# A helical minibinder against a Fusobacteriaceae phage tail assembly protein

Target, a phage tail assembly protein from Fusobacteriaceae (possibly one domain of it): MEFKEKNPEGQQKEQKIEINKKKKDYVTVIGGVTTINLKHPIKFNDVDIFEVKMDFNSLNGAKLCEAEVVSQGRYYSPSSEIKFGQAYQAAVGAAAADLPYEAILELKHSDFDILVEVVKGFLLA

Starting binder, 92 residues: NIRIRRVRRRITILRFRIIRRILQFLIYLAEERAQNARDERLARRNRDARDFAAYRKALAAAIAKNAIANIEKDEKELAKLQKELYRLLKES

Predicted structure:
């Protein structure tokens, strides 16, 4: 467990060495990509989802604005509170993972809270 | 002087960014306090909830440390720009 927190170095180095075992770390960070290995996999549109890979370096202003539009269309938040709500934060996570917003909304509570926490960390950066 | 004007503009932009980072961080801390209270209530009921709450707290602490580091980085850059402005004003 000790060595997993210092991943983000090499260029695009695959990390097969650290996962010789059957167990996977719950959250890993490799090259700006944060992977959540879901504790409760979900099925969305007949596709099983076992992990959420969020590439925050893939986001730009347009994708962030689209996340705002998508979250507001489903969960309206008045005034300037939109960016602090978990509806928007989940939509940012969906955009970073290239997954439908609805798929992220089906995550079980614990997996959803971790995703939102990771996104909060990105938004604070 | 064009150089003085450019440095003043950069200082203004950076000061607003620092204020925004601090405000966002204070809001984040308030939300974390509320969520930690909810996590503690669930943790009293079962062991898996307790382990999860501990994991989320550790993640939040790392996020907070990084947010503080970003604020400190911007404050150091501001100090550099203020020194540059002082030197330019002395030359004019």
């Amino acid at each position: 467990m000790e060595f997993k927190e210092k991943n983000p170095e090499g260029q695009q180095k695959e990390q097969k060495i650290e996962i010789n075992k059957k167990k996977k770390d719950y959250v890993t960070v490799i090259g700006g990509v944060t992977t959540i290995n879901l504790k409760h996999p979900i099925k969305f549109n007949d596709v099983d989802i076992f992990e959420v890979k969020m590439d925050f370096n893939s986001l730009n202003g347009a994708k962030l604005c689209e996340a705002e539009v998508v979250s507001q269309g489903r969960y309206y938040s008045p005034s300037s509170e939109i960016k602090f709500g978990q509806a928007y934060q989940a939509a940012v996570g969906a955009a970073a993972a290239d997954l439908p917003y609805e798929a992220i909304l089906e995550l079980k509570h614990s997996d959803f809270d971790i995703l939102v926490e990771v996104v909060k960390g990105f938004l604070l950066a | 002087n064009i150089r003085i004007r450019r440095v003043r503009r950069r200082i203004t932009i950076l000061r607003f960014r620092i204020i925004r980072r601090i405000l966002q961080f204070l809001i984040y801390l308030a939300e974390e306090r509320a969520q930690n209270a909810r996590d503690e209530r669930l943790a009293r009921r079962n062991r898996d909830a307790r382990d999860f709450a501990a994991y989320r707290k550790a993640l939040a602490a790392a996020i907070a440390k990084n947010a503080i580091a970003n604020i400190e980085k911007d404050e150091k850059e501001l100090a550099k720009l203020q020194k540059e402005l002082y030197r330019l004003l002395k030359e004019s």

The site follows a helical stretch of the target from S110 to L124, where hydrophobic I114 and L124 and the small G121 lie among charged D113, E117 and K120. Target Y26, V27 and F84 add further nonpolar surface. Binder helix 1 meets target F84, D113, E117, K120 and L124, while helix 2 runs across target Y26, V27, S110, I114, E117 and G121.

All structures here are computer models, and the effects on binding are predicted from them rather than measured. Each mutant is built on and compared with the template, the best design so far, and its substitutions carry forward only if it becomes the new template.

## Along helix 2

Y55F is expected to leave affinity about the same. Binder Y55 rests against target Y26, V27 and I114, and phenylalanine keeps those contacts, which suggests that the ring matters more than its hydroxyl. A hydrogen bond from binder Q35 to target D113 disappears at no evident cost. The template keeps Y55.

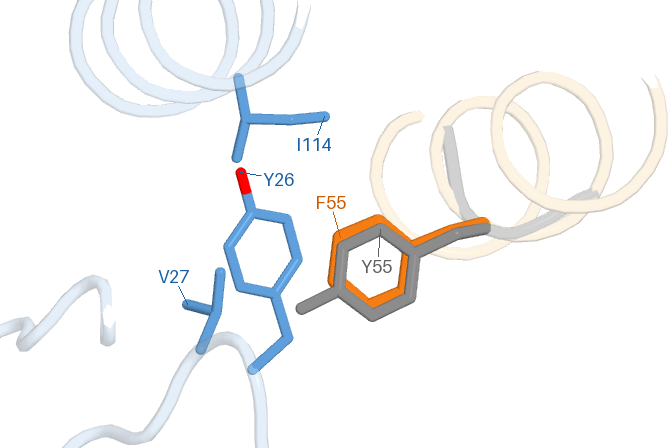
Y55F beside target Y26, V27 and I114, with the old side chain in gray, the new one in orange and target residues in blue. Throughout, dashed lines are the polar contacts of just the one model drawn; the discussion ignores those that don't recur across predictions.

A60R is expected to reduce affinity sharply. Binder A60 only grazes target E117, and although arginine could in principle pair with that carboxylate, the mutant has no reliable bound model. The long side chain may need more room than this position offers.

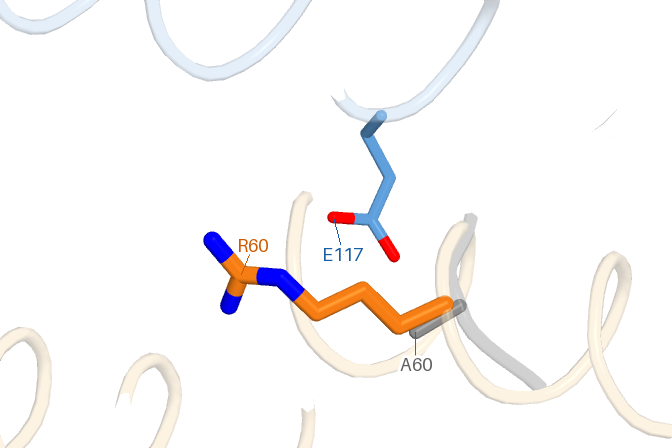
A60R with target E117.

No appreciable change in affinity is expected from E77Y. Binder position 77 lies farther along helix 2, where neither the acidic side chain nor the aromatic one makes lasting contact with the target. The starting design remains the template.

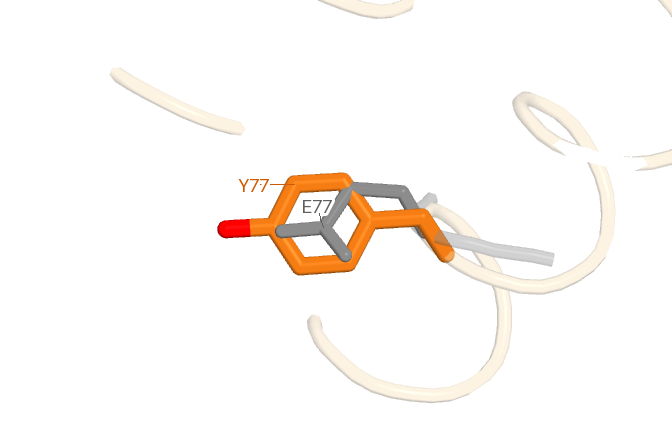
E77Y, with no target residue near enough to draw.

The double mutant A67L/E77Y is expected to enhance affinity and becomes the template. Binder A67 hardly reaches target L124, whereas the longer leucine packs against it; binder Y77 still has no stable partner. On helix 1, Q24 gains packing with target F84 and L124, and binder E31 with target F84, while binder Q35 loses its hydrogen bond to target D113. Since E77Y alone is neutral, the hydrophobic contact from L67 is the likely source of the gain. Both substitutions carry forward.

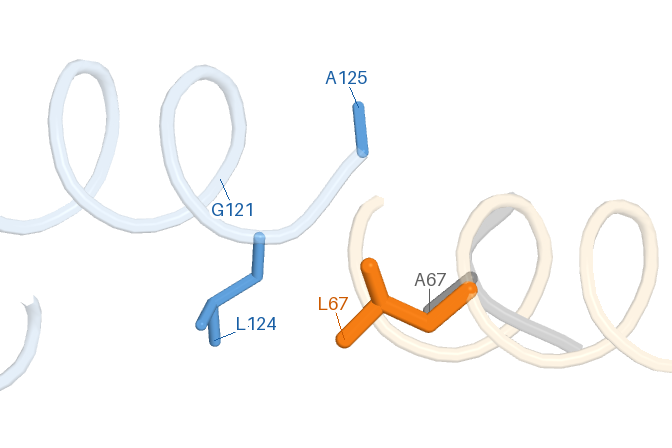
A67L with target G121, L124 and A125.

With E84Y, affinity is expected to hold steady. Neither glutamate nor tyrosine at binder position 84, late in helix 2, engages the target consistently, so the added ring has nothing obvious to contribute. The substitution is not kept.

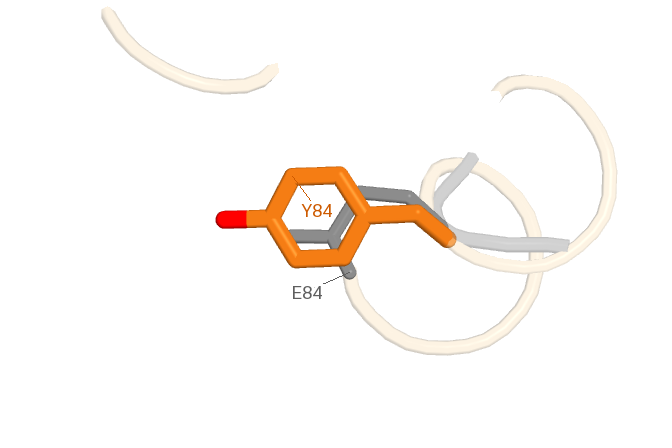
Binder substitution E84Y, with no target residue close enough to show.

R56I is expected to reduce affinity greatly. Binder R56 does two jobs, packing against target I114 and forming a salt bridge with target E117. Isoleucine is hydrophobic but has neither the reach nor the charge of arginine, and the mutant cannot be placed on the target with confidence. The position probably needs a side chain suited to both the nonpolar and the acidic surface.

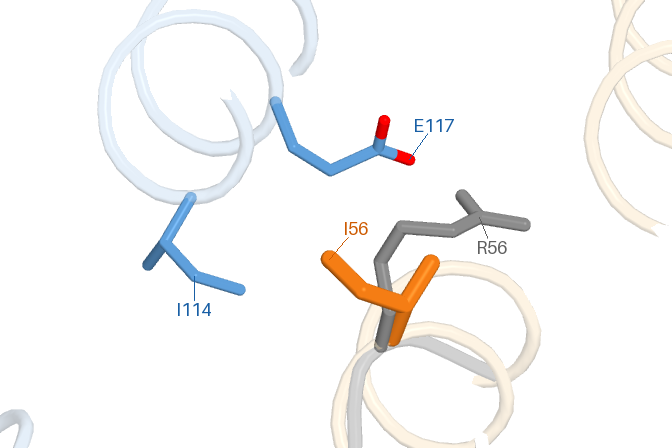
R56I with target I114 and E117.

## Helix 1 between target K83 and L124

Q24D is expected to enhance affinity, and this mutant takes over as the template. Binder Q24 lies against target F84 and L124. Aspartate preserves that packing and adds a salt bridge to target K83. The benefit plausibly comes from placing a negative charge beside the lysine, an ionic pairing that the neutral amide cannot offer.

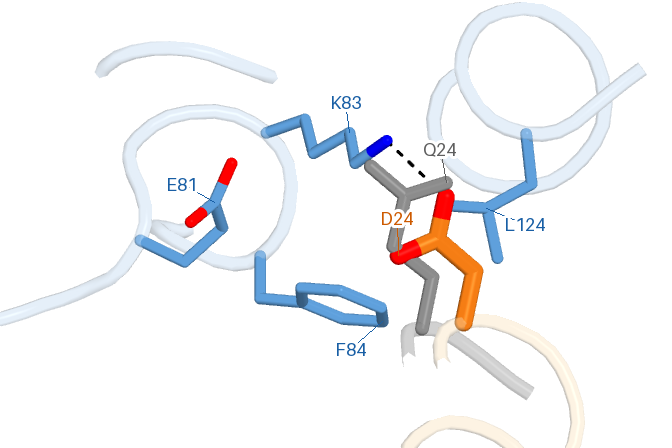
Q24D among target E81, K83, F84 and L124.

A large reduction in affinity is expected for Y28D. Binder Y28 hydrogen-bonds to target E117 and packs against target K120 and L124, whereas the aspartate mutant yields no dependable complex. Aspartate lacks the broad ring and would bring a negative charge toward target E117, and either could contribute to the loss.

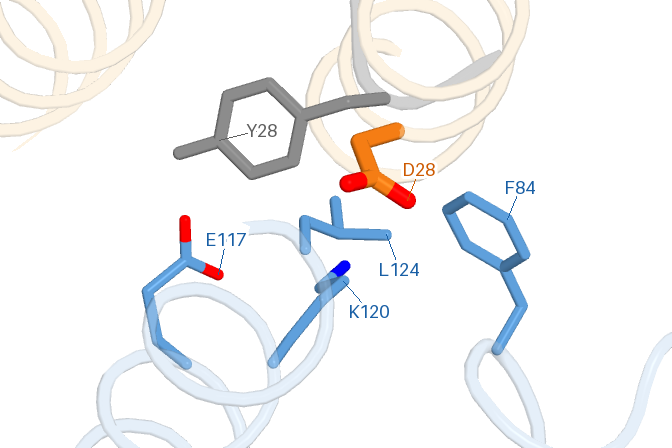
Y28D with target F84, E117, K120 and L124.

## The target helix around E117 and the loop beyond it

L59Y is expected to reduce affinity. On helix 2, L59 sits against target I114 and E117. Tyrosine keeps both and also reaches target V118, while binder Q35 regains its hydrogen bond to target D113 and binder F52 picks up target Y26. These added contacts do not explain the decline, though the position may simply fit leucine better than a larger side chain.

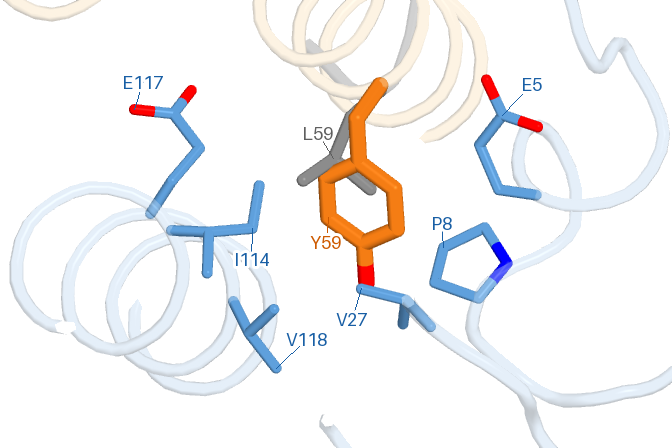
L59Y with nearby target residues, including V27, I114, E117 and V118.

For R21E, the expected reduction in affinity is large. In the template, R21 on helix 1 donates a hydrogen bond to the backbone of A125, the last residue of the target sequence. Glutamate makes no persistent contact. It is shorter and cannot donate that bond, which probably leaves this edge of the interface less well secured.

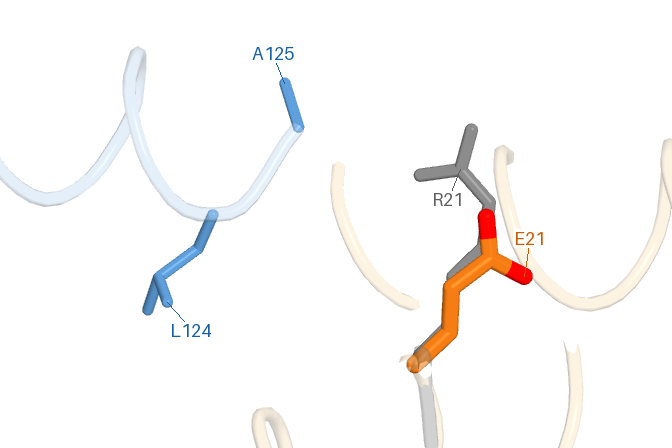
R21E near target L124 and A125.

I63K is expected to reduce affinity severely. I63 on helix 2 packs against target E117 and G121, where the absence of a glycine side chain allows a close approach. With lysine, no convincing bound arrangement emerges. A compact hydrophobic group seems to suit this spot better than a flexible charged one, even with an acid nearby.

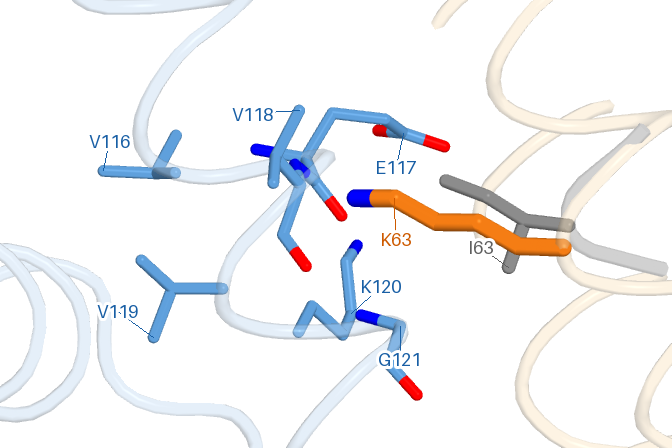
I63K facing the target segment from V116 to G121.

Reduced affinity is expected for A60L. Leucine turns alanine's marginal contact with target E117 into real packing. Elsewhere, binder R56 gains a salt bridge to target D113, and binder L59 reaches target V118. However, binder Y28 loses its hydrogen bond to target E117, and binder E32 loses both its salt bridge to target K120 and its proximity to the like-charged E117. The extra bulk appears to disturb the surrounding polar network.

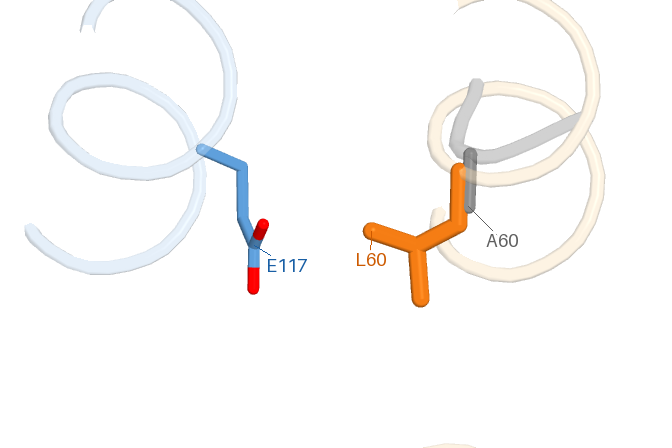
A60L with target E117.

A60K is also expected to reduce affinity. Unlike alanine, lysine packs against target E117 and forms a salt bridge with it, but it also comes close to the positive charge of target K120. Binder R56 gives up its own bridge to E117 and instead packs and pairs with target D113, so the new bridge to E117 replaces an existing one. With arginine, leucine and lysine all predicted to do worse than alanine, small size looks like the requirement at binder position 60.

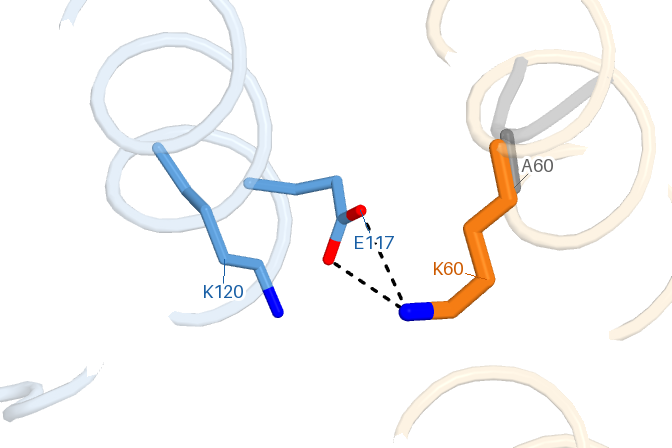
A60K with target E117 and K120.

R21M is expected to reduce affinity by a wide margin. Methionine is long and flexible, but its side chain cannot reproduce the hydrogen bond from binder R21 to the backbone of target A125, and the mutant's placement is uncertain. Both an acidic and a neutral replacement fare badly, which points to the loss of arginine's donor groups or positive charge as the common cause.

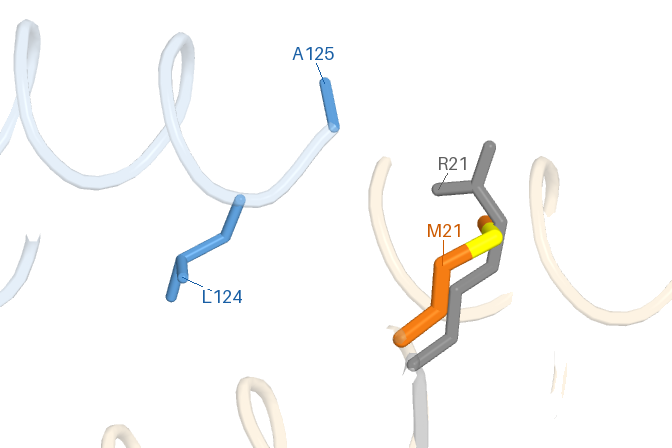
R21M near target L124 and A125.

## Helix 1 at target K120

Enhanced affinity is expected from E31Q, which enters the template. Binder E31 packs against target F84 and forms a salt bridge with target K120. Glutamine retains the packing, holds K120 through a hydrogen bond, and adds another to the backbone of F84. An amide can both donate and accept hydrogen bonds, and linking these two parts of the target apparently outweighs the lost ion pair.

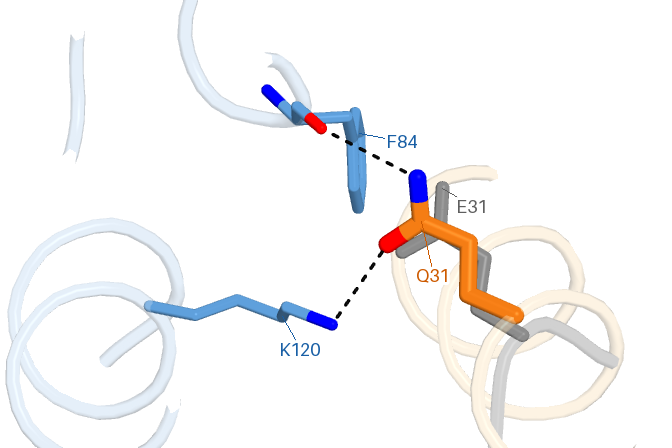
E31Q with target F84 and K120.

At the next position, E32M is expected to reduce affinity. Binder E32 pairs with target K120 while sitting near the like charge of target E117. Methionine removes that possible repulsion but makes no lasting contact of its own. Binder Q31 also loses its bond to the target F84 backbone, and binder R56 switches its salt bridge from target E117 to D113. New packing of binder Y28 on target E117 and binder L59 on target V118 does not seem to compensate, so the glutamate appears useful on balance.

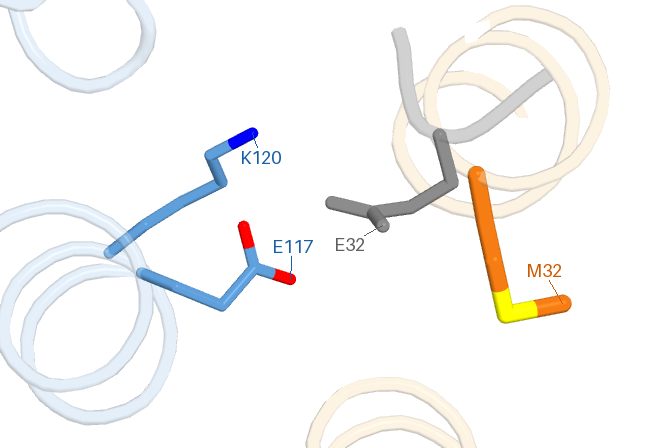
E32M with target E117 and K120.

## Outlying positions and the patch at target V27 and I114

R10W/E84Y is expected to reduce affinity steeply. Neither binder R10 on helix 1 nor binder E84 on helix 2 has a steady target partner in the template, yet replacing both charges with aromatic rings leaves no trustworthy model of the complex. The contacts do not explain this. E84Y alone is neutral on an earlier template, but that is not enough to assign the loss to R10W.

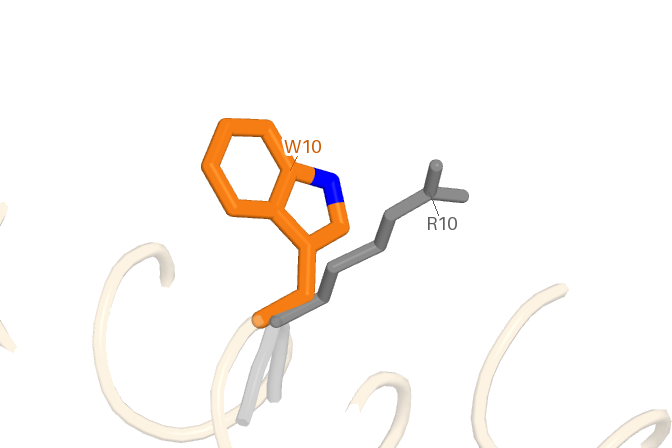
R10W, with no target residue near enough to draw.

R10W/Y55F is expected to have little effect on affinity. Binder W10, like the arginine it replaces, has no regular contact with the target, and binder F55 again matches tyrosine's packing against target Y26, V27 and I114. Tryptophan at position 10 is therefore tolerated here, suggesting that the loss with R10W/E84Y depends on that combination. Neither substitution is kept.

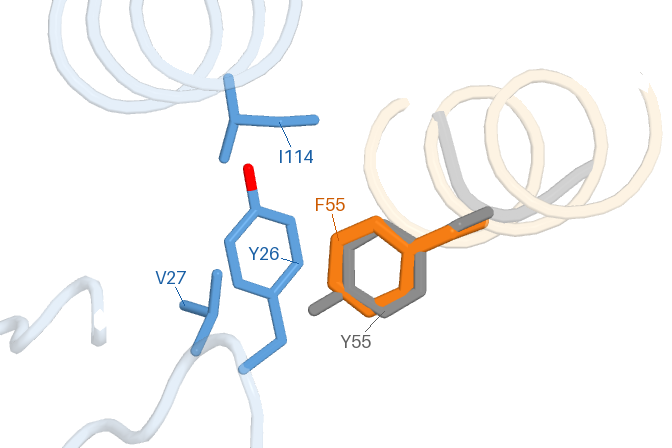
Y55F with target Y26, V27 and I114.

L59R is expected to reduce affinity strongly. The packing of binder L59 against target I114 and E117 gives way to glancing contacts with target V27, T34 and V118, and arginine forms no salt bridge with E117. Together with L59Y, this suggests a preference for a medium-sized aliphatic side chain.

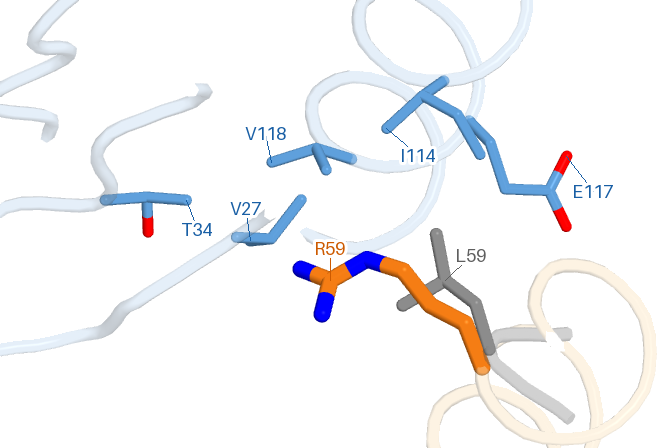
L59R with target V27, T34, I114, E117 and V118.

## The whole interface

The best design carries Q24D/E31Q/A67L/E77Y. Together these substitutions are expected to enhance affinity greatly over the starting binder, and the interface is modelled with confidence.

Final binder: NIRIRRVRRRITILRFRIIRRILDFLIYLAQERAQNARDERLARRNRDARDFAAYRKALAAAIAKNLIANIEKDEKYLAKLQKELYRLLKES

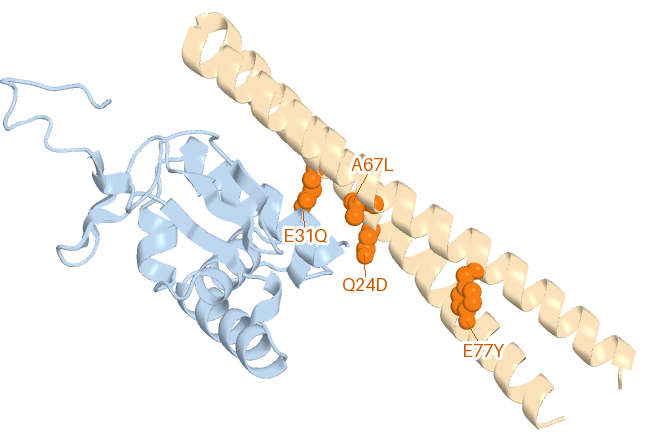
The final complex, with the target in pale blue, the binder in pale orange and the side chains that differ from the start as orange spheres.

On helix 1, the predictions favor side chains that combine packing with a well-placed polar group. Aspartate at binder position 24 pairs with target K83 while touching target F84 and L124. Tyrosine at 28 covers target K120 and L124 and bonds to target E117. Glutamine at 31 links target F84 and K120, and glutamate at 32 supplies the charge partner for that lysine. Arginine is preferred at binder position 21, although its backbone hydrogen bond is not a steady feature of the final model. Binder R20, I27 and Q35 also meet target E81, F84 and D113, respectively, but their importance is untested.

On helix 2, the predictions favor a mostly hydrophobic strip of closely matched sizes: tyrosine or phenylalanine at 55 for the target's Y26, V27 and I114 patch, leucine at 59 on target I114, isoleucine at 63 over target G121, and leucine at 67 against target L124. Binder F52, also untested, extends the strip to target S110. Within it, binder position 56 is best left as arginine, paired with target E117, and position 60 as alanine.

The models argue against added bulk at binder positions 59 and 60, against positive charges at 59, 60 or 63 despite the nearby target E117, and against giving up binder R21, Y28, E32 or R56. Aromatic residues away from the interface show no predicted benefit of their own. Expected affinity improves where a new contact is added while the packing and polar network around target E117 and K120 stay largely intact.